Nanobody design against a DUF6922 domain-containing protein

The target, a DUF6922 domain-containing protein from Planctomycetota, presents a helical surface where aromatic and aliphatic side chains lie close to charged ones. The chemical problem is to cover the greasy groups without stripping water from charges that find no partner. Every structure and binding outcome here is a computed prediction, and none comes from an experiment.

Target sequence: MDSTLPESWRVFFWDYDFASLRQEANRECVIGRMLSHGTWDAIAWTRNTYGDAAIREWILRHEGRCLTSEQLRFWELVLDLPSDAVDAWIAVPERKIWEGTGSA

Starting nanobody: QVQLVESGGGSAQPGGSLRLSCAVSGSLSNILAGGWFRQAPGKQRELVARIFSIFGLTNYADSVKGRFTISRDNGWNTVYLQSNSLKPEDSAVYYCNVIELDDGYTKRYDYWGQGTQVTVSS

Predicted structure:
Amino acid sequence: MDSTLPESWRVFFWDYDFASLRQEANRECVIGRMLSHGTWDAIAWTRNTYGDAAIREWILRHEGRCLTSEQLRFWELVLDLPSDAVDAWIAVPERKIWEGTGSA
Amino acid sequence: QVQLVESGGGSAQPGGSLRLSCAVSGSLSNILAGGWFRQAPGKQRELVARIFSIFGLTNYADSVKGRFTISRDNGWNTVYLQSNSLKPEDSAVYYCNVIELDDGYTKRYDYWGQGTQVTVSS
Repeated sequence: MDSTLPESWRVFFWDYDFASLRQEANRECVIGRMLSHGTWDAIAWTRNTYGDAAIREWILRHEGRCLTSEQLRFWELVLDLPSDAVDAWIAVPERKIWEGTGSA
Repeated sequence: QVQLVESGGGSAQPGGSLRLSCAVSGSLSNILAGGWFRQAPGKQRELVARIFSIFGLTNYADSVKGRFTISRDNGWNTVYLQSNSLKPEDSAVYYCNVIELDDGYTKRYDYWGQGTQVTVSS
């Protein structure tokens, strides 16, 4: 049985049909949105729901996309991400543009 | 110029306690984490405990969980390690570490102290 998302998180999914989102079926976008836009309680929920291994895999597979440089440095230490990979992701020139805008 | 100076090391009996302090001097503006590492003779330096600036998160090595507590003051002027129920295998040189990020988060700066010896008699 695939669970709906807690109502508290609706604010982070303004551009989705929130009621249709499911924890497992939509885990890819849920992890991404919660990591990029979530408050610390949303981050705690994400870690408890999917586990640190899934978050680590997500970040690696997406090559740090959609996360700010500050967020990547945090996860580098928490999840033991490869430092050379994080350095390379942060060095991508487009990153400063999208981090500075805080795109919705 | 940033300097980290450890103190509070010394000799202890098994079951005893020591409180390590790391005085952080200089200008640090964007601290991510402070930590304590240790290195015994012939072994690699290992993480003992880390405390993050964000939300007060902490990490501990399995070997010290429940016995050691890392903390810091509000200004990051001092990072502490309260080391209780000490065992002979805790004997090592203990190093303080602080991690600073630059304004753009493109650079990570690791600062290290010179170390303080902890010796727990067998």

Numbering runs sequentially along each chain, without an antibody scheme. Each round mutates the reference, meaning the best design so far, in its binding loops (CDR1, CDR2 and CDR3).

Round 1 makes F52P in CDR2 and Y105W in CDR3. The starting design has no reliable placement on the target, so the old contacts are unknown. The variant ranks worse and is dropped. It cannot be placed reliably either, so contacts offer no explanation.

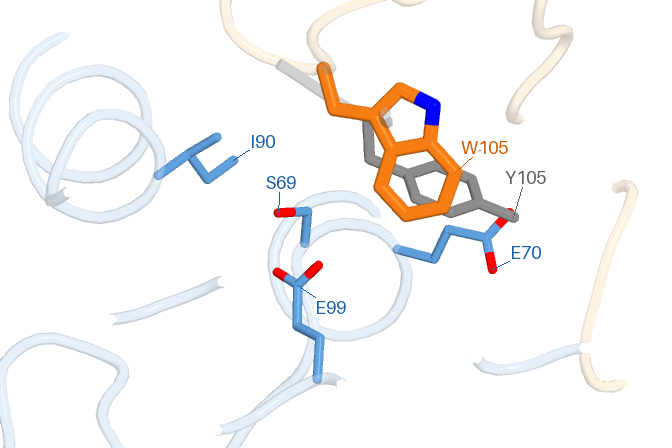
Y105W is shown with the old side chain in gray, the new one in orange, and target Ser69, Glu70, Ile90 and Glu99 in blue. Here and below, any dashes link polar atoms that lie close in one sampled model; a bond that most other predictions lack is treated as absent in the text.

Round 2 makes L57Y in CDR2 and I99V in CDR3, again with the old contacts unknown. The predicted effect is positive, and both mutations enter the reference. Tyr57 hydrogen-bonds to target Arg47 and lies against target Phe74, while Val99 meets target Leu77. A ring with a polar tip plausibly suits this mixed patch, though neither mutation is tested alone.

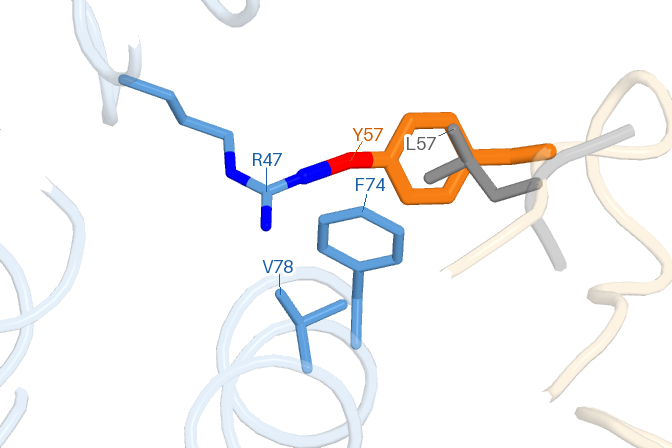
L57Y is shown with target Arg47, Phe74 and Val78.

Round 3 tries Y57F and V99I, changing the residues that touch target Arg47, Phe74 and Leu77. The ranking is essentially unchanged, and the reference stays. Phe57 loses the hydrogen bond but contacts target Trp40, Ile43 and Phe74, and Ile99 still reaches Leu77. Binder Thr106 and Arg108 shed some contacts. Added nonpolar burial may offset these losses.

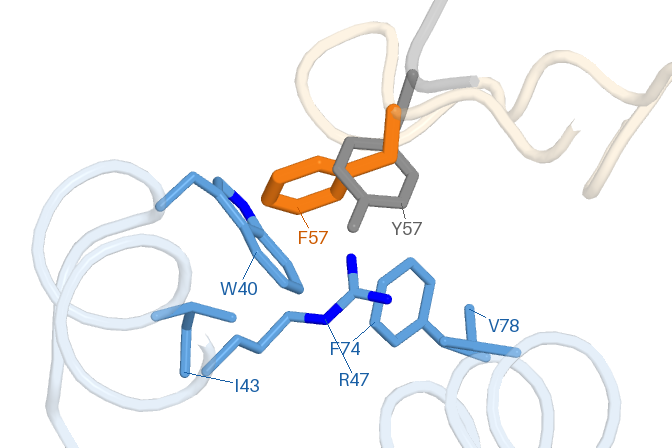
Y57F is shown with target Trp40, Ile43, Arg47, Phe74 and Val78.

Round 4 pairs R50K in CDR2 with L101M in CDR3. Arg50 touches target Leu77 and hydrogen-bonds to its backbone, while Leu101 rests against target Arg73. By the model, the variant is far less likely to bind, and it is discarded. Its placement becomes uncertain. Both replacements are flexible and may fit less precisely, but their effects cannot be separated.

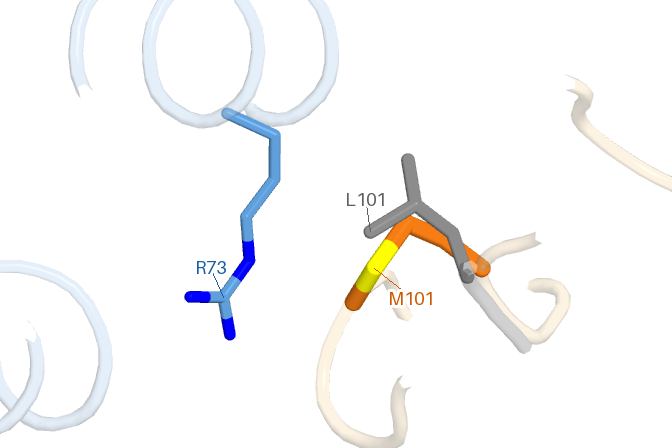
L101M is shown with target Arg73.

Round 5 makes only L101Q, at the same contact with target Arg73. It ranks lower, so leucine stays. No dependable binding geometry emerges. The position probably prefers a nonpolar side chain, which can lie along the hydrocarbon stem of an arginine.

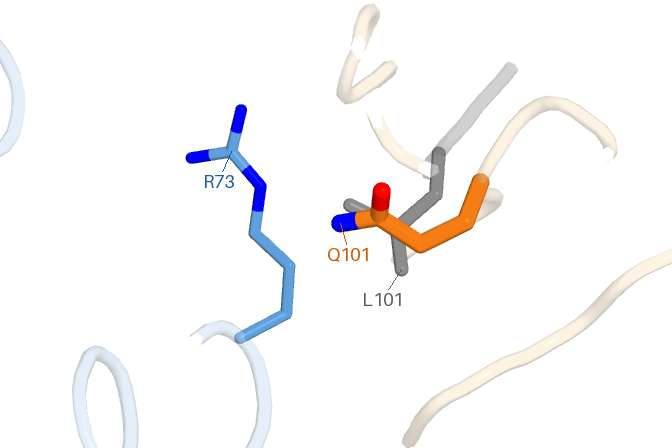
L101Q is shown with target Arg73.

Round 6 combines R50L, at the contact with target Leu77, with T106L and R108M in CDR3. Thr106 touches target Ile90 and bonds through its backbone to target Arg73. Arg108 forms a salt bridge with target Glu76 and a hydrogen bond with target Ser83. The predicted effect is strongly negative, and nothing is kept. The complex is no longer well defined, perhaps because nonpolar replacements cannot supply the two arginines' polar bonds.

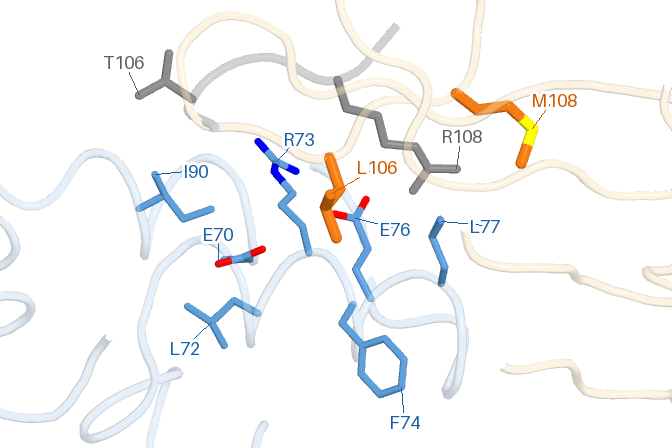
R108M and T106L are overlaid on the earlier design's pose, with target residues including Arg73, Glu76 and Ile90.

Round 7 tries A33G in CDR1 with T106D. Ala33 only grazes target Leu77, and Thr106 contacts target Arg73 and Ile90. The pair ranks worse and is set aside. With no trustworthy placement, the cause is unclear, although glycine could loosen the loop and aspartate could sit poorly beside target Ile90.

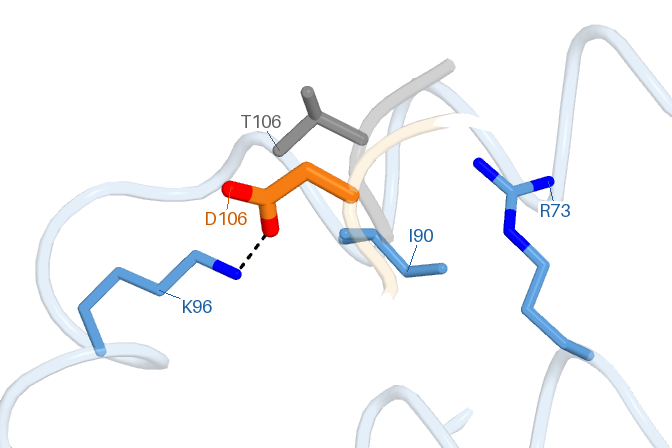
T106D is shown with target Arg73, Ile90 and Lys96.

Round 8 makes I54L in CDR2 and L101F. Ile54 leans on target Trp40, and Leu101 on target Arg73. This variant ranks higher and becomes the reference. Leu54 now meets target Gln71 and Phe74, while Phe101 stays with Arg73. Binder Phe55 and Tyr105 gain packing against target Ile43 and Arg73 respectively, although binder Arg50 and Val99 let go of target Leu77. An aromatic face may suit arginine better than leucine does, but the gain belongs to the pair.

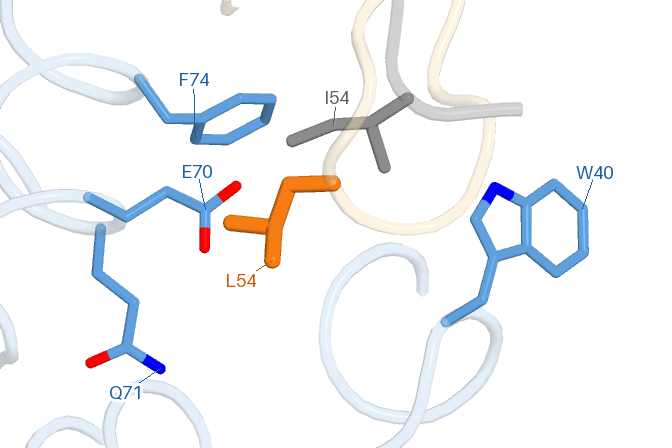
I54L is shown with target Trp40, Glu70, Gln71 and Phe74.

Round 9 introduces Y57R and Y105E. Tyr57 contacts target Trp40 and Phe74 and bonds to Arg47. Tyr105 lies across target Ser69, Glu70 and Arg73, with a backbone hydrogen bond to the last. The variant ranks far lower and is dropped. Its position on the target is unresolved. Repulsion is a plausible cause, since the mutations would put arginine near target Arg47 and glutamate near target Glu70.

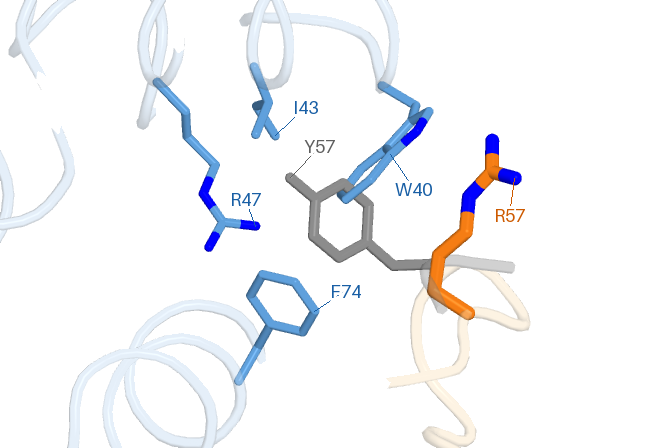
Y57R is shown with target Trp40, Ile43, Arg47 and Phe74.

Round 10 tests Y105R alone, replacing the ring that covers target Ser69, Glu70 and Arg73. Binding becomes much less likely, by the model, and tyrosine stays. The nanobody has no convincing placement. A charge complementary to Glu70 apparently cannot substitute for tyrosine's fit, and target Arg73 may repel it.

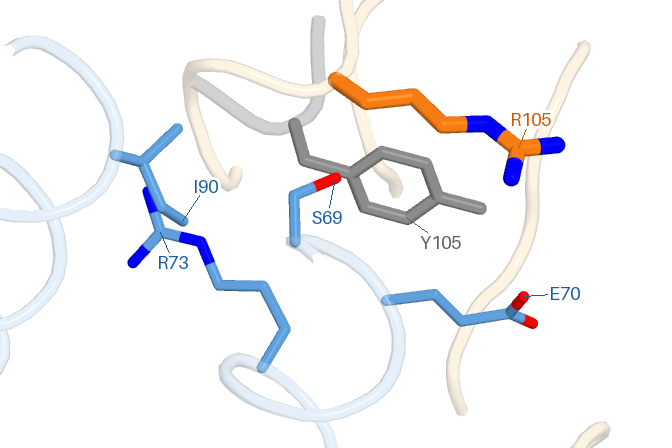
Y105R is shown with target Ser69, Glu70, Arg73 and Ile90.

Round 11 combines L54F, Y57L and Y105S. Leu54 touches target Gln71 and Phe74, Tyr57 touches target Trp40, Arg47 and Phe74, and Tyr105 covers target Ser69, Glu70 and Arg73. The set ranks far worse and is discarded. Phe54 meets target Trp40 and Phe74, and Leu57 meets target Arg47, Phe74 and Val78 without a hydrogen bond. Ser105 makes no lasting contact, a likely cost that new packing by binder Val99 and Phe101 does not seem to repay.

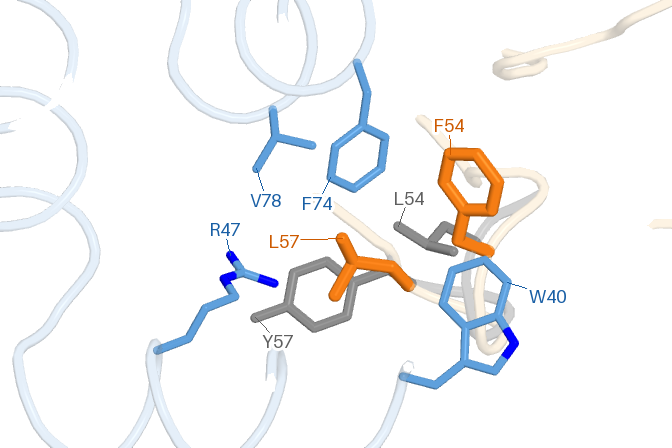
Y57L and L54F are shown with target Trp40, Arg47, Phe74 and Val78, with the old binder overlaid on the new pose.

Round 12 makes L32T in CDR1 and Y105I. Leu32 sits against target Arg73 and Leu77, and Tyr105 against target Ser69, Glu70 and Arg73. A large negative effect is predicted, leaving the reference as it is. New contacts cannot be assigned with confidence. The shorter, beta-branched replacements may cover the surface around Arg73 poorly.

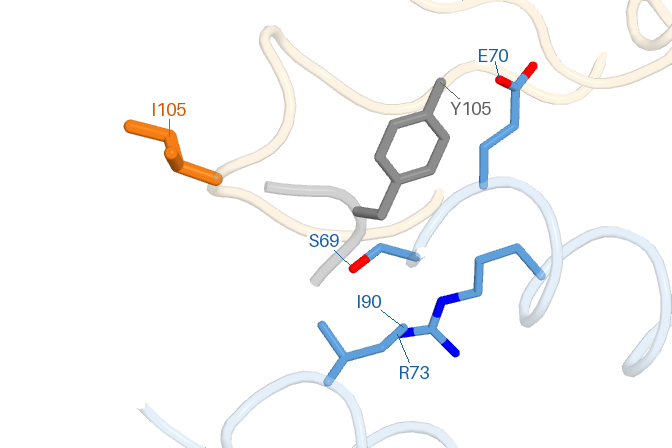
Y105I is overlaid on the earlier design's pose, with target Ser69, Glu70, Arg73 and Ile90.

Round 13 makes L32F alone, at the contact with target Arg73 and Leu77. It ranks better and is carried forward. Phe32 keeps both partners and adds target Phe74, so the larger ring probably fills this space more completely. Binder Arg50 regains its hold on target Leu77, binder Leu54 trades target Gln71 for Trp40, and binder Phe55 leaves target Ile43.

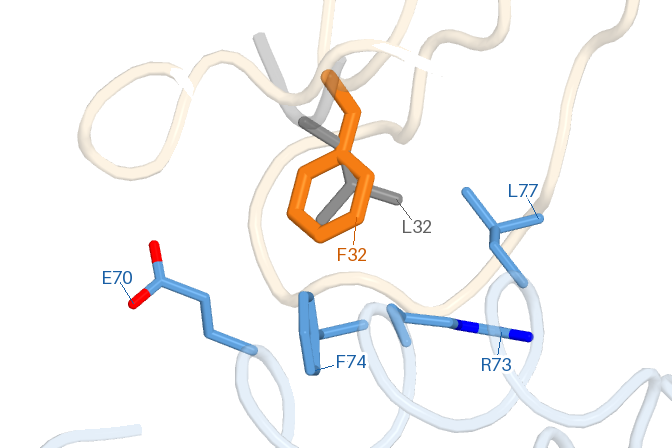
L32F is shown with target Glu70, Arg73, Phe74 and Leu77.

Round 14 tries N59E in CDR2 with Y105I and T106N. Asn59 hydrogen-bonds to target Arg47. Tyr105 now bonds to target Glu70 besides its earlier contacts, and the Thr106 backbone bonds to target Arg73. The variant ranks lower and is not kept. Glu59 forms a salt bridge with Arg47 and touches target Val78, and Asn106 bonds to the backbone of target Asp87, but Ile105 finds no stable partner. The losses around Glu70 and Arg73 seem to outweigh the new bonds.

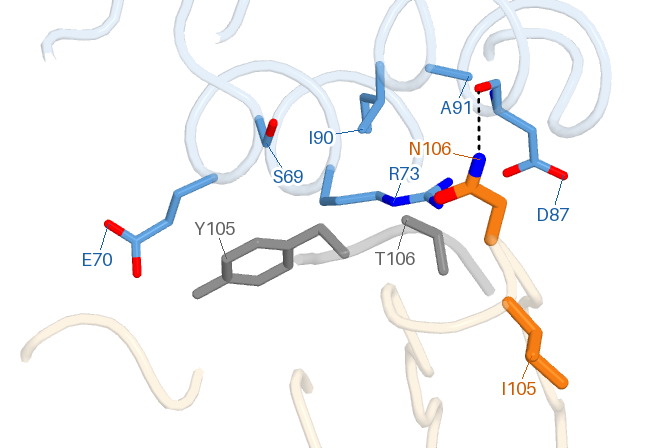
T106N and Y105I are shown with target residues including Glu70, Arg73, Asp87 and Ile90.

Round 15 tries F55G and G56N in CDR2 with T106S. Phe55 rests on target Trp40, Gly56 has no consistent partner, and the Thr106 backbone bonds to target Arg73. By the model, this variant is more likely to bind, and all three mutations join the reference. Gly55 only brushes Trp40, Asn56 makes no persistent contact, and Ser106 keeps the backbone bond. These contacts do not explain the gain.

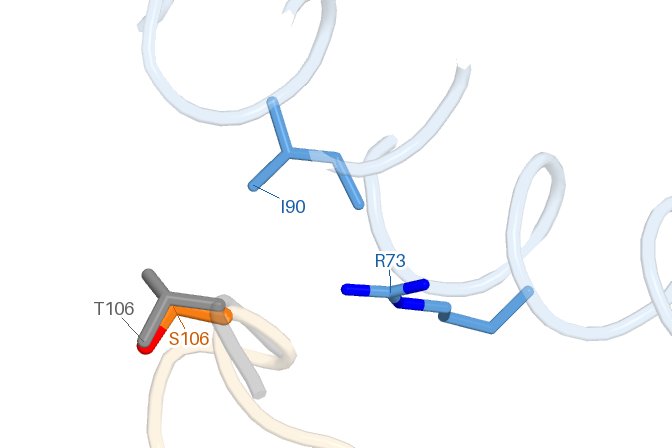
T106S is shown with target Arg73 and Ile90.

Round 16 combines F52V, L54Q and Y105F. Phe52 covers target Phe74, Leu77 and Val78, and Leu54 touches target Trp40, Glu70 and Phe74. Tyr105 spans target Ser69, Glu70 and Arg73, bonding to the latter two. The predicted effect is strongly negative, and the reference stands. Val52 keeps the same partners, while Gln54 keeps the aromatic ones and bonds to Glu70. Phe105 retains its packing and backbone bond but loses the bond to Glu70. Binder Tyr57 and Asn59 lose their hydrogen bonds to target Arg47, with Asn59 turning to target Val78. Reduced nonpolar bulk and lost bonds may both contribute.

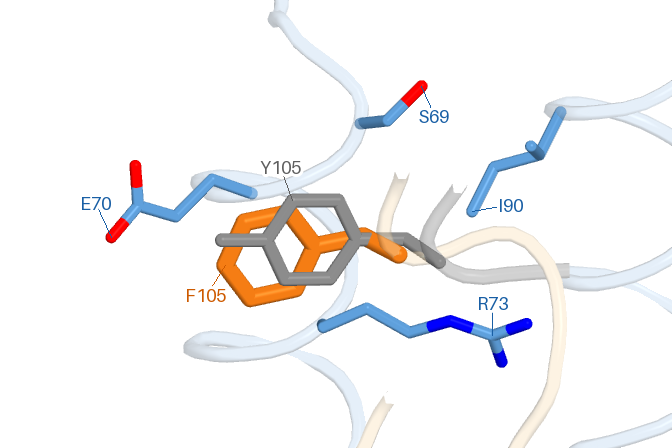
Y105F is shown with target Ser69, Glu70, Arg73 and Ile90.

The best design is the reference from round 15, carrying L32F, I54L, F55G, G56N, L57Y, I99V, L101F and T106S. It ranks far higher than the start, and its interface is predicted with confidence.

Final nanobody: QVQLVESGGGSAQPGGSLRLSCAVSGSLSNIFAGGWFRQAPGKQRELVARIFSLGNYTNYADSVKGRFTISRDNGWNTVYLQSNSLKPEDSAVYYCNVVEFDDGYSKRYDYWGQGTQVTVSS

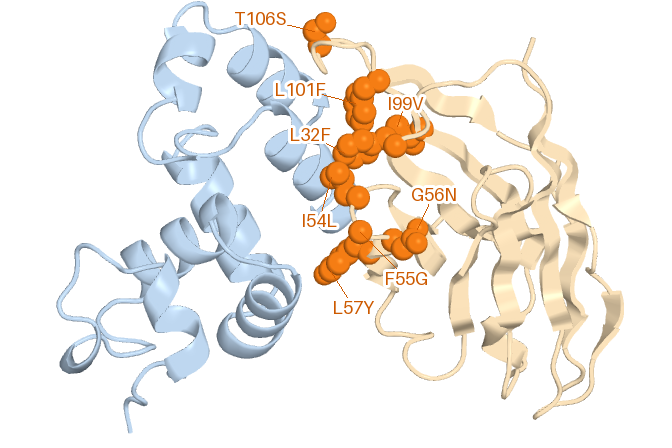
The final complex is shown with the target in pale blue, the binder in pale orange, and side chains that differ from the start as orange spheres.

The predictions favor nonpolar cover over target Trp40, Phe74, Leu77 and Val78, supplied by binder Phe32, Phe52, Leu54, Tyr57 and Val99. Of these, only Phe32 has a benefit shown in isolation. Binder Tyr57 and Asn59 also hydrogen-bond to target Arg47, although phenylalanine at 57 serves about equally when paired with isoleucine at 99.

Around target Arg73, they favor aromatic rings at binder positions 32 and 101, tyrosine at 105, and a small serine or threonine at 106, with the backbone of the last two supplying hydrogen bonds. Binder Arg50 and Arg108 add polar links to the target's Leu77 backbone and Glu76 side chain. The predictions disfavor glutamine at 101 and especially arginine at 105. Evidence from combined mutations also argues against replacing the two binder arginines, putting like charges beside target Arg47 or Glu70, or giving up Tyr105, since every variant without it ranks lower.